Client: The target is a DUF6429 domain-containing protein, possibly just one domain of it: MNNDLREKVKELTLILLYLTSWEEELLDMKYRRSWKGYDFGILDELADDDLISSGHRSKSVAITDAGINKAKVLLKKYEIEVN
The starting antibody Fv is: VH: QVQLVQSGAEVKKPGSSVKVSCKASGYTFKNDFIHWVRQAPGQGLEWIGWIYPSYGVTEYNEKFKGKATITADESTNTAYMELSSLRSEDTAVYYCARGPDIGTLLYWGQGTLVTVSS VL: DIQMTQSPSTLSASVGDRVTITCRSSQSLNDTLNRGKLEWYQQKPGKAPKLLIYKASKLESGVPARFSGSGSGTEFTLTISSLQPDDFATYYCFQNYKSPFTFGQGTKVEVK

Here is the predicted structure of the unmutated complex.
């Protein structure tokens, strides 16, 4: 996979993580989680970019505030309407 | 320390255009939204739109579509707003603002007064 | 568009008073995260606005603890527990739930 295509896969993966995410409340904090249903190499890169946070052995990731913001911009870039 | 410095006051005739600049210093635009907000004399605040410079993605208040054009130049850390076909009711102070979330206006420029008079 | 209506428009108060400003939205501001997408800004004459409260109730760093925000859905409140001389200003609520983002008309807090 070339670098341009890999960047698009990362963008689309973040969009999918966001669109399939759910709200969770823990210790009086609310955040969005999504399942680890994607390439682990891509998920690792998204985590390195501080867009998601993944716990060891967790089946899901938390989407950071930066990740949520970037997903919303990408939805607009890709012209995906959400309500 | 983060600062947003805007271009100086402008006096314009009706029908002309103006381009206001907003230069950031002490910070890079990693994940950042730049907003424009106006305030007519003695009036409240109105949101114009935002730009996400990394992707060039914009969102406008429909009221200002066709009036305002928001752009950014990452190489100079500067955002711009151009107002076209100026009318007297476009007289206002125009602020740039930025924040880490899509709609949180944490850092503000000092404002740019645009006066439109015959 | 979501309209934001503040009350009162003008408020006369003395130092030490408890001040309450209400902001009502024409639509619910809760997202799927159940967070109020509402902020409060303070503005003094000739100055840019200053963020006080975000996510309806979160106090921005460096803002005095006498400021607090509450509410959800369509009704939100900014409270100043004991008004100080520095607090005479105009206050705006702002929704960032749905484009276009909109401000309330403002509440001027002035010396009684």
């Amino acid at each position: 996979m070339n670098n341009d295509l890999r960047e698009k896969v990362k963008e689309l993966t973040l969009i999918l993580l966001y669109l399939t995410s759910w709200e969770e409340e823990l210790l009086d904090m609310k955040y969005r989680r999504s399942w680890k249903g994607y390439d682990f190499g891509i998920l690792d890169e998204l985590a390195d970019d501080d867009l998601i946070s993944s716990g060891h052995r967790s089946k899901s990731v938390a989407i950071t505030d930066a990740g949520i913001n970037k997903a919303k911009v990408l939805l607009k870039k890709y012209e995906i309407e959400v309500n | 320390q983060v600062q947003l410095v805007q271009s100086g006051a402008e006096v314009k005739k009706p029908g002309s255009s103006v381009k206001v600049s907003c230069k950031a210093s002490g910070y890079t635009f990693k994940n950042d939204f730049i907003h424009w907000v106006r305030q007519a004399p003695g009036q409240g605040l109105e949101w114009i739109g935002w730009i996400y410079p990394s992707y060039g993605v914009t969102e406008y208040n429909e009221k200002f579509k066709g009036k305002a054009t928001i752009t950014a130049d990452e190489s100079t850390n500067t955002a711009y707003m151009e107002l076209s076909s100026l009318r007297s009711e476009d007289t206002a102070v125009y602020y740039c603002a930025r924040g880490p979330d899509i709609g949180t206006l944490l850092y503000w420029g000092q404002g740019t007064l645009v006066t439109v008079s015959s | 568009d979501i309209q934001m209506t503040q009350s009162p428009s003008t408020l006369s108060a003395s130092v030490g008073d408890r001040v309450t400003i209400t902001c009502r939205s024409s639509q619910s501001l809760n997202d799927t995260l159940n967070r109020g997408k509402l902020e409060w800004y303070q503005q003094k004459p000739g100055k840019a606005p200053k963020l006080l409260i975000y996510k309806a109730s979160k106090l921005e760093s460096g803002v005095p603890a006498r400021f607090s925000g509450s509410g959800s859905g369509t009704e939100f409140t900014l409270t100043i527990s004991s008004l100080q001389p520095d607090d005479f200003a105009t206050y705006y609520c702002f929704q960032n739930y749905k484009s276009p983002f909109t401000f309330g008309q403002g509440t001027k807090v002035e010396v009684k």

Consultant: All structures and outcomes here are computed predictions, and none has been tested experimentally.

Client: I'm considering ordering heavy W50Q, numbering sequentially along each chain. Does it bind better or worse than the starting design?

Consultant: Far worse, by prediction. Heavy W50, in CDR-H2, only grazes target K76, yet glutamine leaves the model unable to place the antibody reliably. The large ring may support the neighbouring loops.

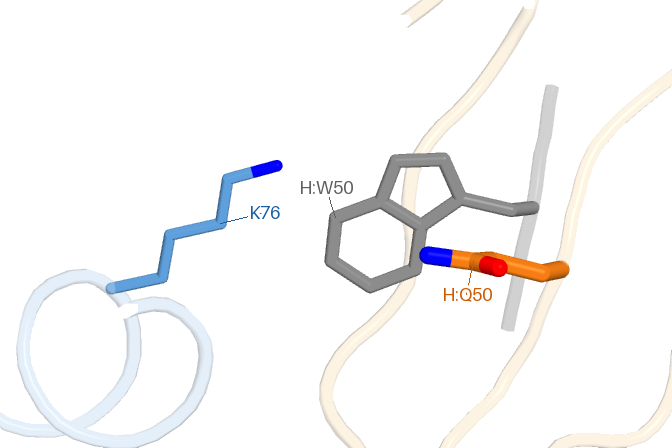
Heavy W50Q near target K76, with the old side chain gray, the new one orange and target residues blue. Here and below, any dashes link polar atoms that lie close in one sampled model; the discussion ignores those that don't recur across predictions.

Client: Is heavy V57L a stronger binder, a weaker binder, or no change?

Consultant: A much weaker predicted binder. Heavy V57, also in CDR-H2, rests against V73, K76 and K77 on a target helix. Leucine yields no dependable complex, perhaps because it is too long for that spot.

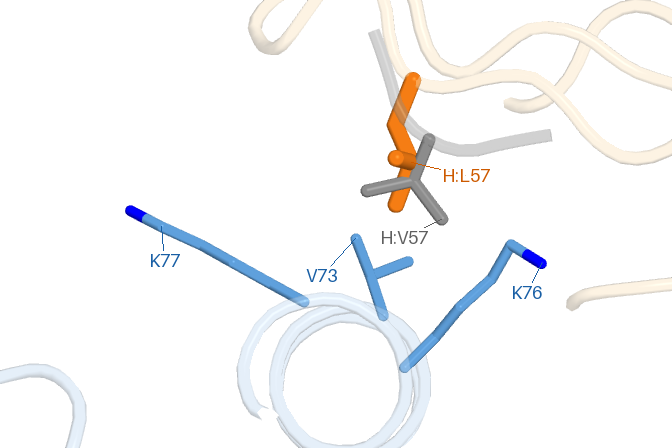
Heavy V57L with target V73, K76 and K77.

Client: Is heavy W50Y likely to harm binding?

Consultant: Yes, it is predicted to be harmful. The binding position becomes uncertain, though the drop is smaller than with glutamine. An aromatic ring may replace part of tryptophan's bulk; the faint contact with target K76 explains little.

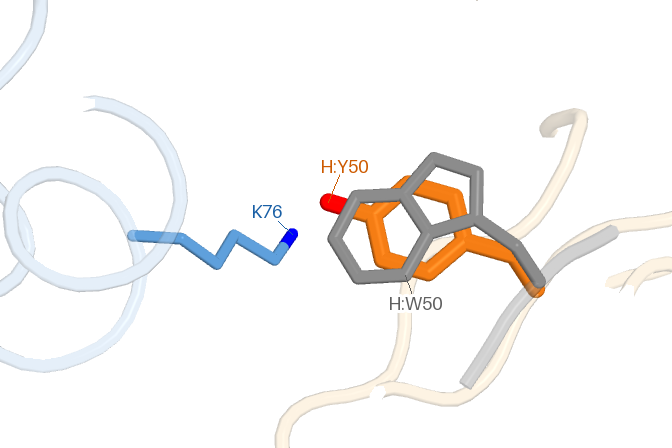
Heavy W50Y beside target K76.

Client: Which binds more tightly, the best design so far or a variant with heavy F33Y, W50E, Y55E and D101N?

Consultant: The starting design, by a wide predicted margin. There, heavy F33 in CDR-H1 lies against target N69 and V73. Heavy Y55 in CDR-H2 hydrogen-bonds to target K70 and covers K70, V73, L74 and K77, while heavy D101 in CDR-H3 hydrogen-bonds to target N69. The variant has no reliable placement. Acids might seem suited to this lysine-rich helix, but here they cost two aromatic rings. No single change can be blamed.

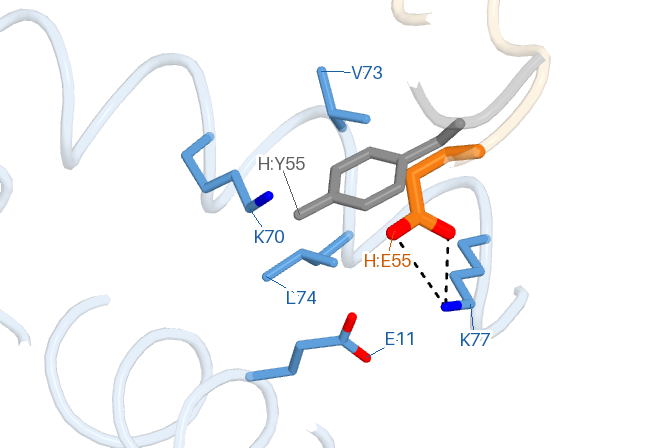
Heavy Y55E with target E11, K70, V73, L74 and K77.

Client: Would you expect heavy Y52W, V57T and D101T, together with light K37I, to destabilise the complex?

Consultant: Yes, severely, the prediction says. Heavy Y52 and V57 both cover target V73, and the changes enlarge one and make the other more polar. Light K37I removes a positive charge near target K72, which sounds helpful, but no credible complex emerges and the effects can't be separated.

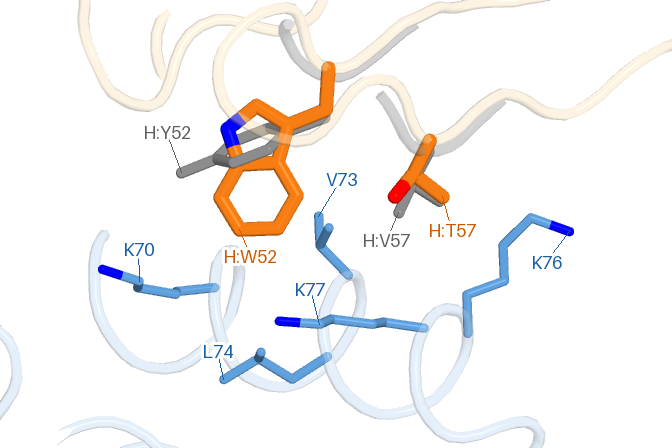
Heavy Y52W and V57T laid onto the earlier design's pose, with target K70, V73, L74, K76 and K77.

Client: If I order heavy Y55H, should I expect better or worse binding?

Consultant: Worse; predicted binding drops and the placement is uncertain. Histidine's smaller, more polar ring probably can't reproduce tyrosine's hydrogen bond to target K70 and its broad cover of the helix.

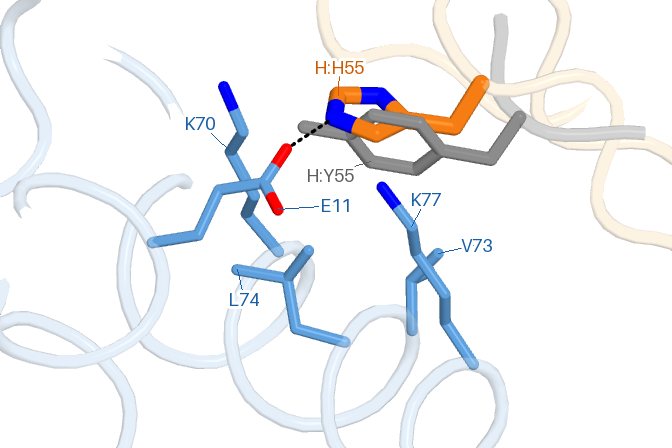
Heavy Y55H with target E11, K70, V73, L74 and K77.

Client: Where does heavy D101T alone fall: stronger, weaker or no change?

Consultant: Far weaker in the model, with no trustworthy complex. Heavy D101 sits near the like-charged target D65, but also hydrogen-bonds to target N69. Keeping that bond or the loop's shape seems to matter more than relieving the repulsion.

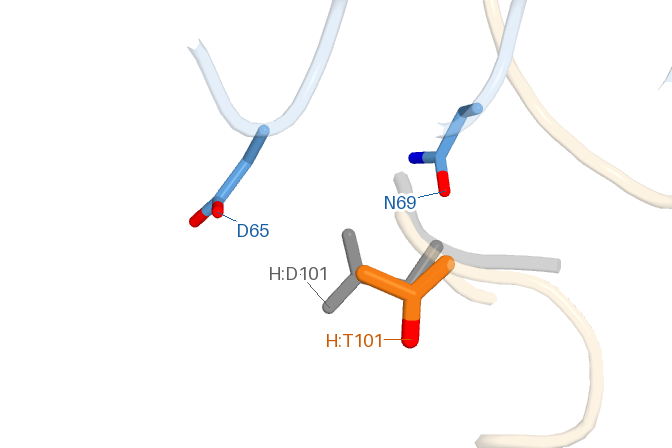
Heavy D101T with target D65 and N69.

Client: Is light N34D likely to be harmful?

Consultant: No, it is predicted to be beneficial. Light N34, in CDR-L1, has no lasting target contact, whereas aspartate forms a salt bridge with target K72. That plausibly outweighs the loss of heavy P100's backbone hydrogen bond to target N69. This becomes the best design so far.

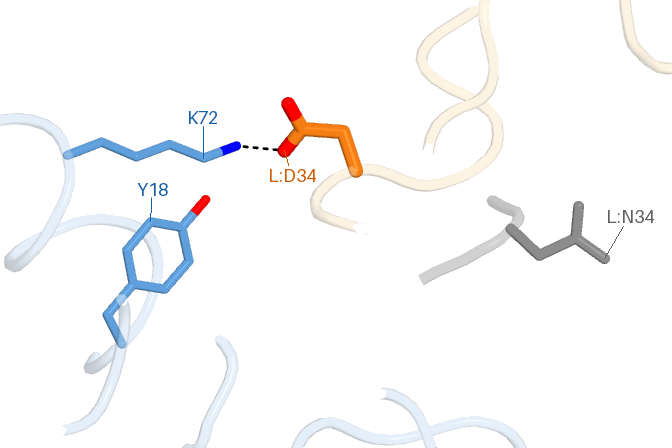
Light N34D with target Y18 and K72, the old binder laid onto the new pose.

Client: Which binds more tightly, that design or one adding light L33D?

Consultant: Neither; the predictions look equivalent. Light L33 only brushes target Y18 and R32. Aspartate hydrogen-bonds to Y18 and forms salt bridges with R32 and target K72. However, light D34 loses its own bridge to K72, and light R35 nears the like-charged target K30. Gains and losses appear to cancel, so leucine stays.

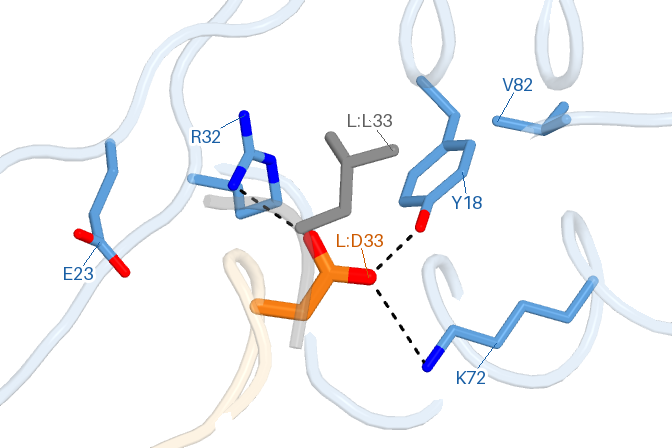
Light L33D with target Y18, E23, R32, K72 and V82.

Client: Would heavy T58L, P100V and I102V, plus light L33I, destabilise the complex?

Consultant: Yes, the modelled complex is greatly destabilised and has no clear arrangement. Heavy I102 lies against target K72 and hydrogen-bonds through its backbone to target N69; the other three residues make only glancing contacts. Shortening it and replacing the rigid proline could disturb CDR-H3, but the cause isn't isolated.

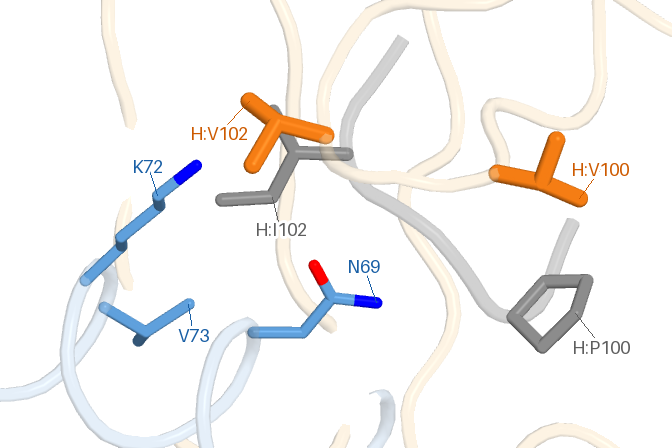
Heavy I102V and P100V with target N69, K72 and V73.

Client: I'm weighing an order of light L33H. Better or worse than the best design so far?

Consultant: Worse, as predicted, despite more local contact. Histidine presses against target Y18 and R32 and hydrogen-bonds to R32. Meanwhile, a backbone hydrogen bond to target N69 passes from heavy I102 to heavy P100, and light R35 approaches target K30. Those shifts may cost more than histidine adds.

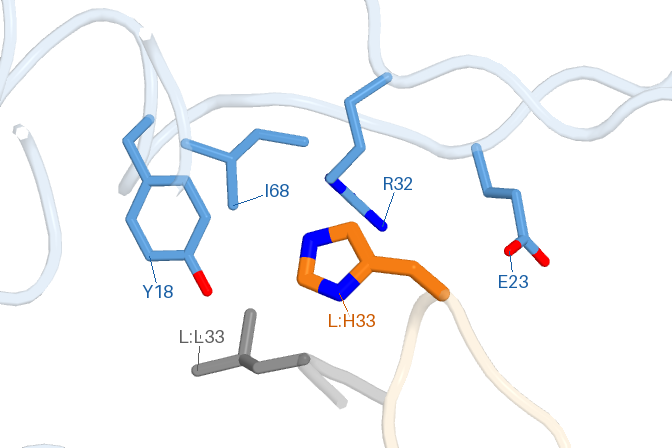
Light L33H with target Y18, E23, R32 and I68, the old binder laid onto the new pose.

Client: Which bin for light F101L: stronger, weaker or no change?

Consultant: Much weaker, computationally, with no settled binding position. Light F101, in CDR-L3, makes no consistent target contact, so contacts don't explain this. Its ring may brace the junction between the heavy and light chains.

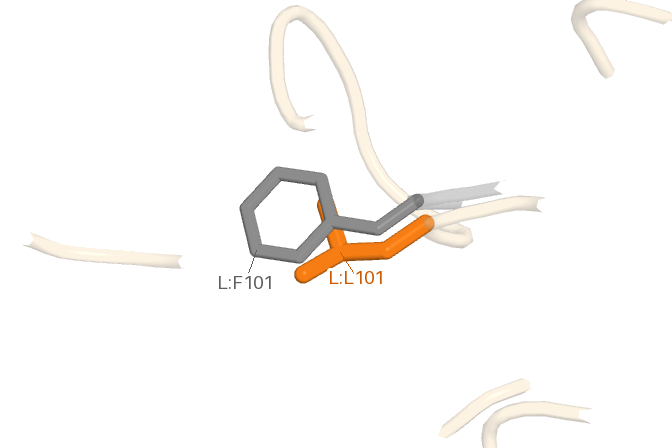
Light F101L, with no target residue close enough to draw.

Client: Is light G36N likely to hurt binding?

Consultant: No, it is predicted to be neutral. Neither residue at this CDR-L1 position engages the target steadily. Light K55 loses its salt bridge to target D65 and light R35 nears target K30, with little net effect. Glycine stays.

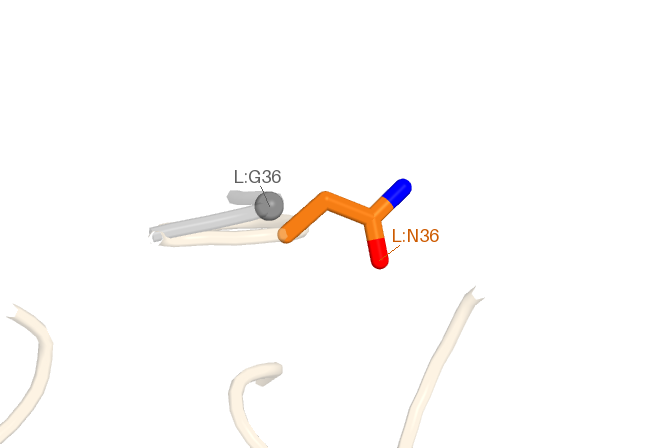
Light G36N, the old binder laid onto the new pose, with no target residue close enough to draw.

Client: Between heavy D101A and the best design so far, which binds more tightly?

Consultant: The best design so far, in the prediction. Its aspartate both hydrogen-bonds to target N69 and nestles against it, while alanine hardly reaches it. Together with the threonine result, this suggests the position needs aspartate's particular reach and hydrogen bonding.

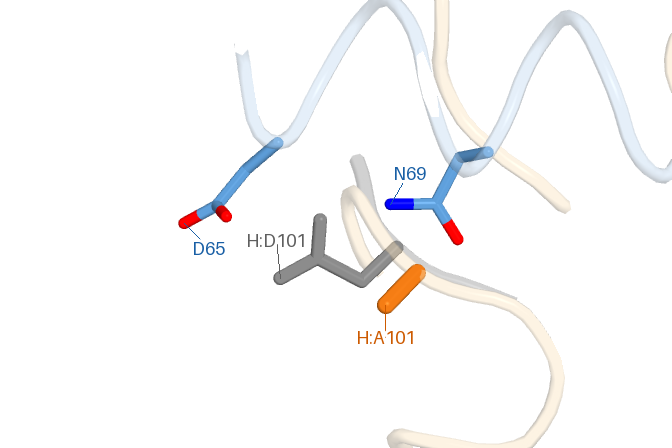
Heavy D101A with target D65 and N69.

Client: Would you expect heavy E59Y to destabilise the complex?

Consultant: Yes, the predicted loss is large. Heavy E59, in CDR-H2, lies along target K76 and forms a salt bridge with it. Tyrosine gives no reliable complex, probably because it cannot supply the negative charge.

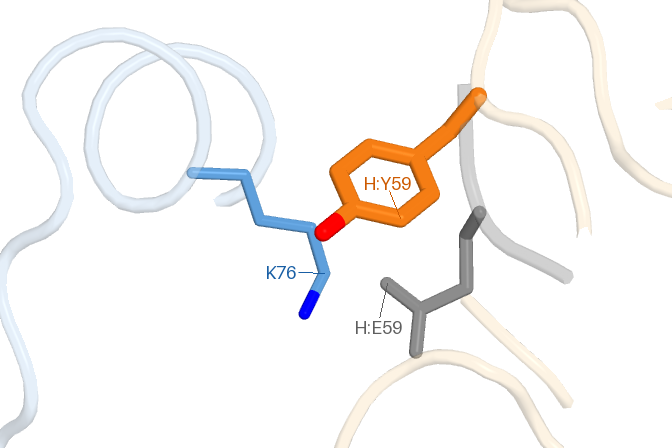
Heavy E59Y beside target K76.

Client: Suppose I order light R35N. Does it bind better or worse?

Consultant: Far better, by prediction. Light R35 lies against target K30 and hydrogen-bonds to its backbone, whereas asparagine makes no persistent contact. Light T32 and L33 now touch target E23, and T32 trades its backbone hydrogen bond to target R32 for a side-chain one. Light D34's bridge to target K72 goes, as does heavy D101's packing on target N69. Removing a positive charge beside a lysine may let CDR-L1 settle more favourably. This is now the best design so far.

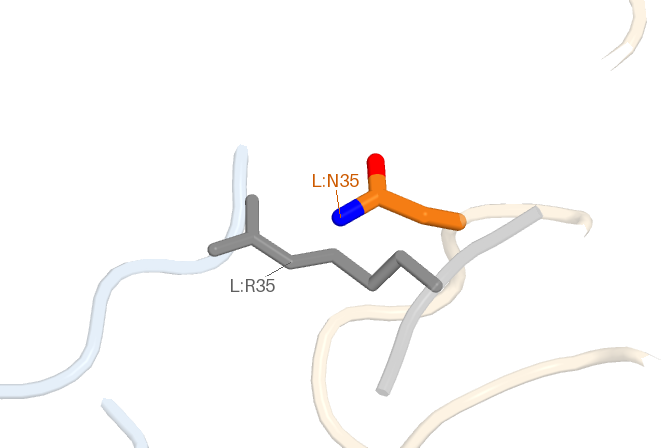
Light R35N, the old binder laid onto the new pose, with no target residue close enough to draw.

Client: Sort heavy I34V and P53V, combined with light T32D and K58N: stronger, weaker or no change?

Consultant: A stronger predicted binder, and all four are kept. Only light position 32 holds target contacts. Threonine hydrogen-bonds to target E23 and R32, while aspartate forms a salt bridge with R32 but sits near the like-charged E23. Heavy N31 gains a hydrogen bond to the backbone of target A66, and light L33 leaves E23. The bridge may help, but so might the other three changes, indirectly.

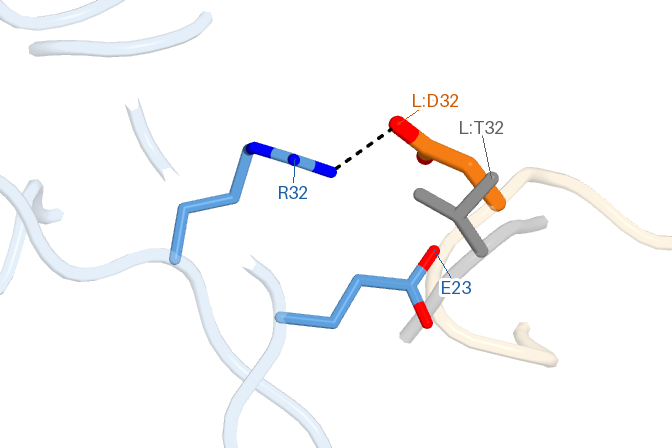
Light T32D with target E23 and R32.

Client: Which design is best overall?

Consultant: That one, predicted to bind far better than the start, with a confidently modelled interface. It carries heavy I34V and P53V, and light T32D, N34D, R35N and K58N: VH: QVQLVQSGAEVKKPGSSVKVSCKASGYTFKNDFVHWVRQAPGQGLEWIGWIYVSYGVTEYNEKFKGKATITADESTNTAYMELSSLRSEDTAVYYCARGPDIGTLLYWGQGTLVTVSS VL: DIQMTQSPSTLSASVGDRVTITCRSSQSLNDDLDNGKLEWYQQKPGKAPKLLIYKASNLESGVPARFSGSGSGTEFTLTISSLQPDDFATYYCFQNYKSPFTFGQGTKVEVK

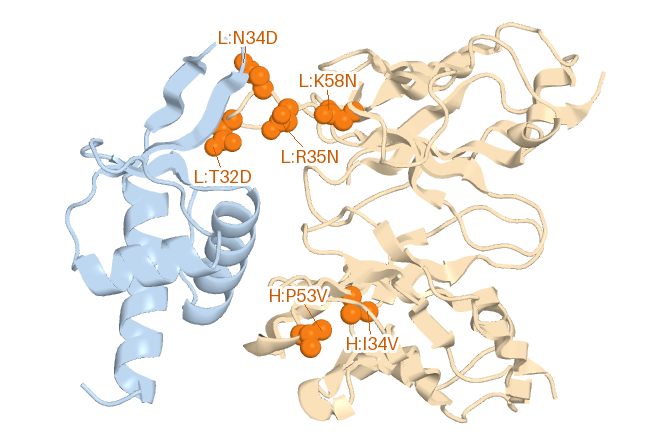
The whole final complex, with the target pale blue, the binder pale orange and side chains that differ from the start as orange spheres.

Client: What does this target want from a binder?

Consultant: The predictions favor aromatic and compact nonpolar side chains over the target helix around V73: heavy F33, Y52, Y55 and V57. Target N69 takes hydrogen bonds from heavy D101 and the backbone of heavy I102, and target K76 wants an acid at heavy 59.

Along the target's strand, they favor an acidic CDR-L1. In the final model light D32 pairs with target R32, light D34 pairs with target K30, and light L33 lies across target K30, Y31 and R32, with a neutral residue at light 35. Heavy K30 and light K55 add salt bridges to target D49 and D65.

They argue against arginine at light 35, histidine at light 33 or heavy 55, leucine at heavy 57, and giving up the acids at heavy 59 and 101. Avoid shrinking heavy W50 or light F101 too, since both appear to matter despite little or no target contact.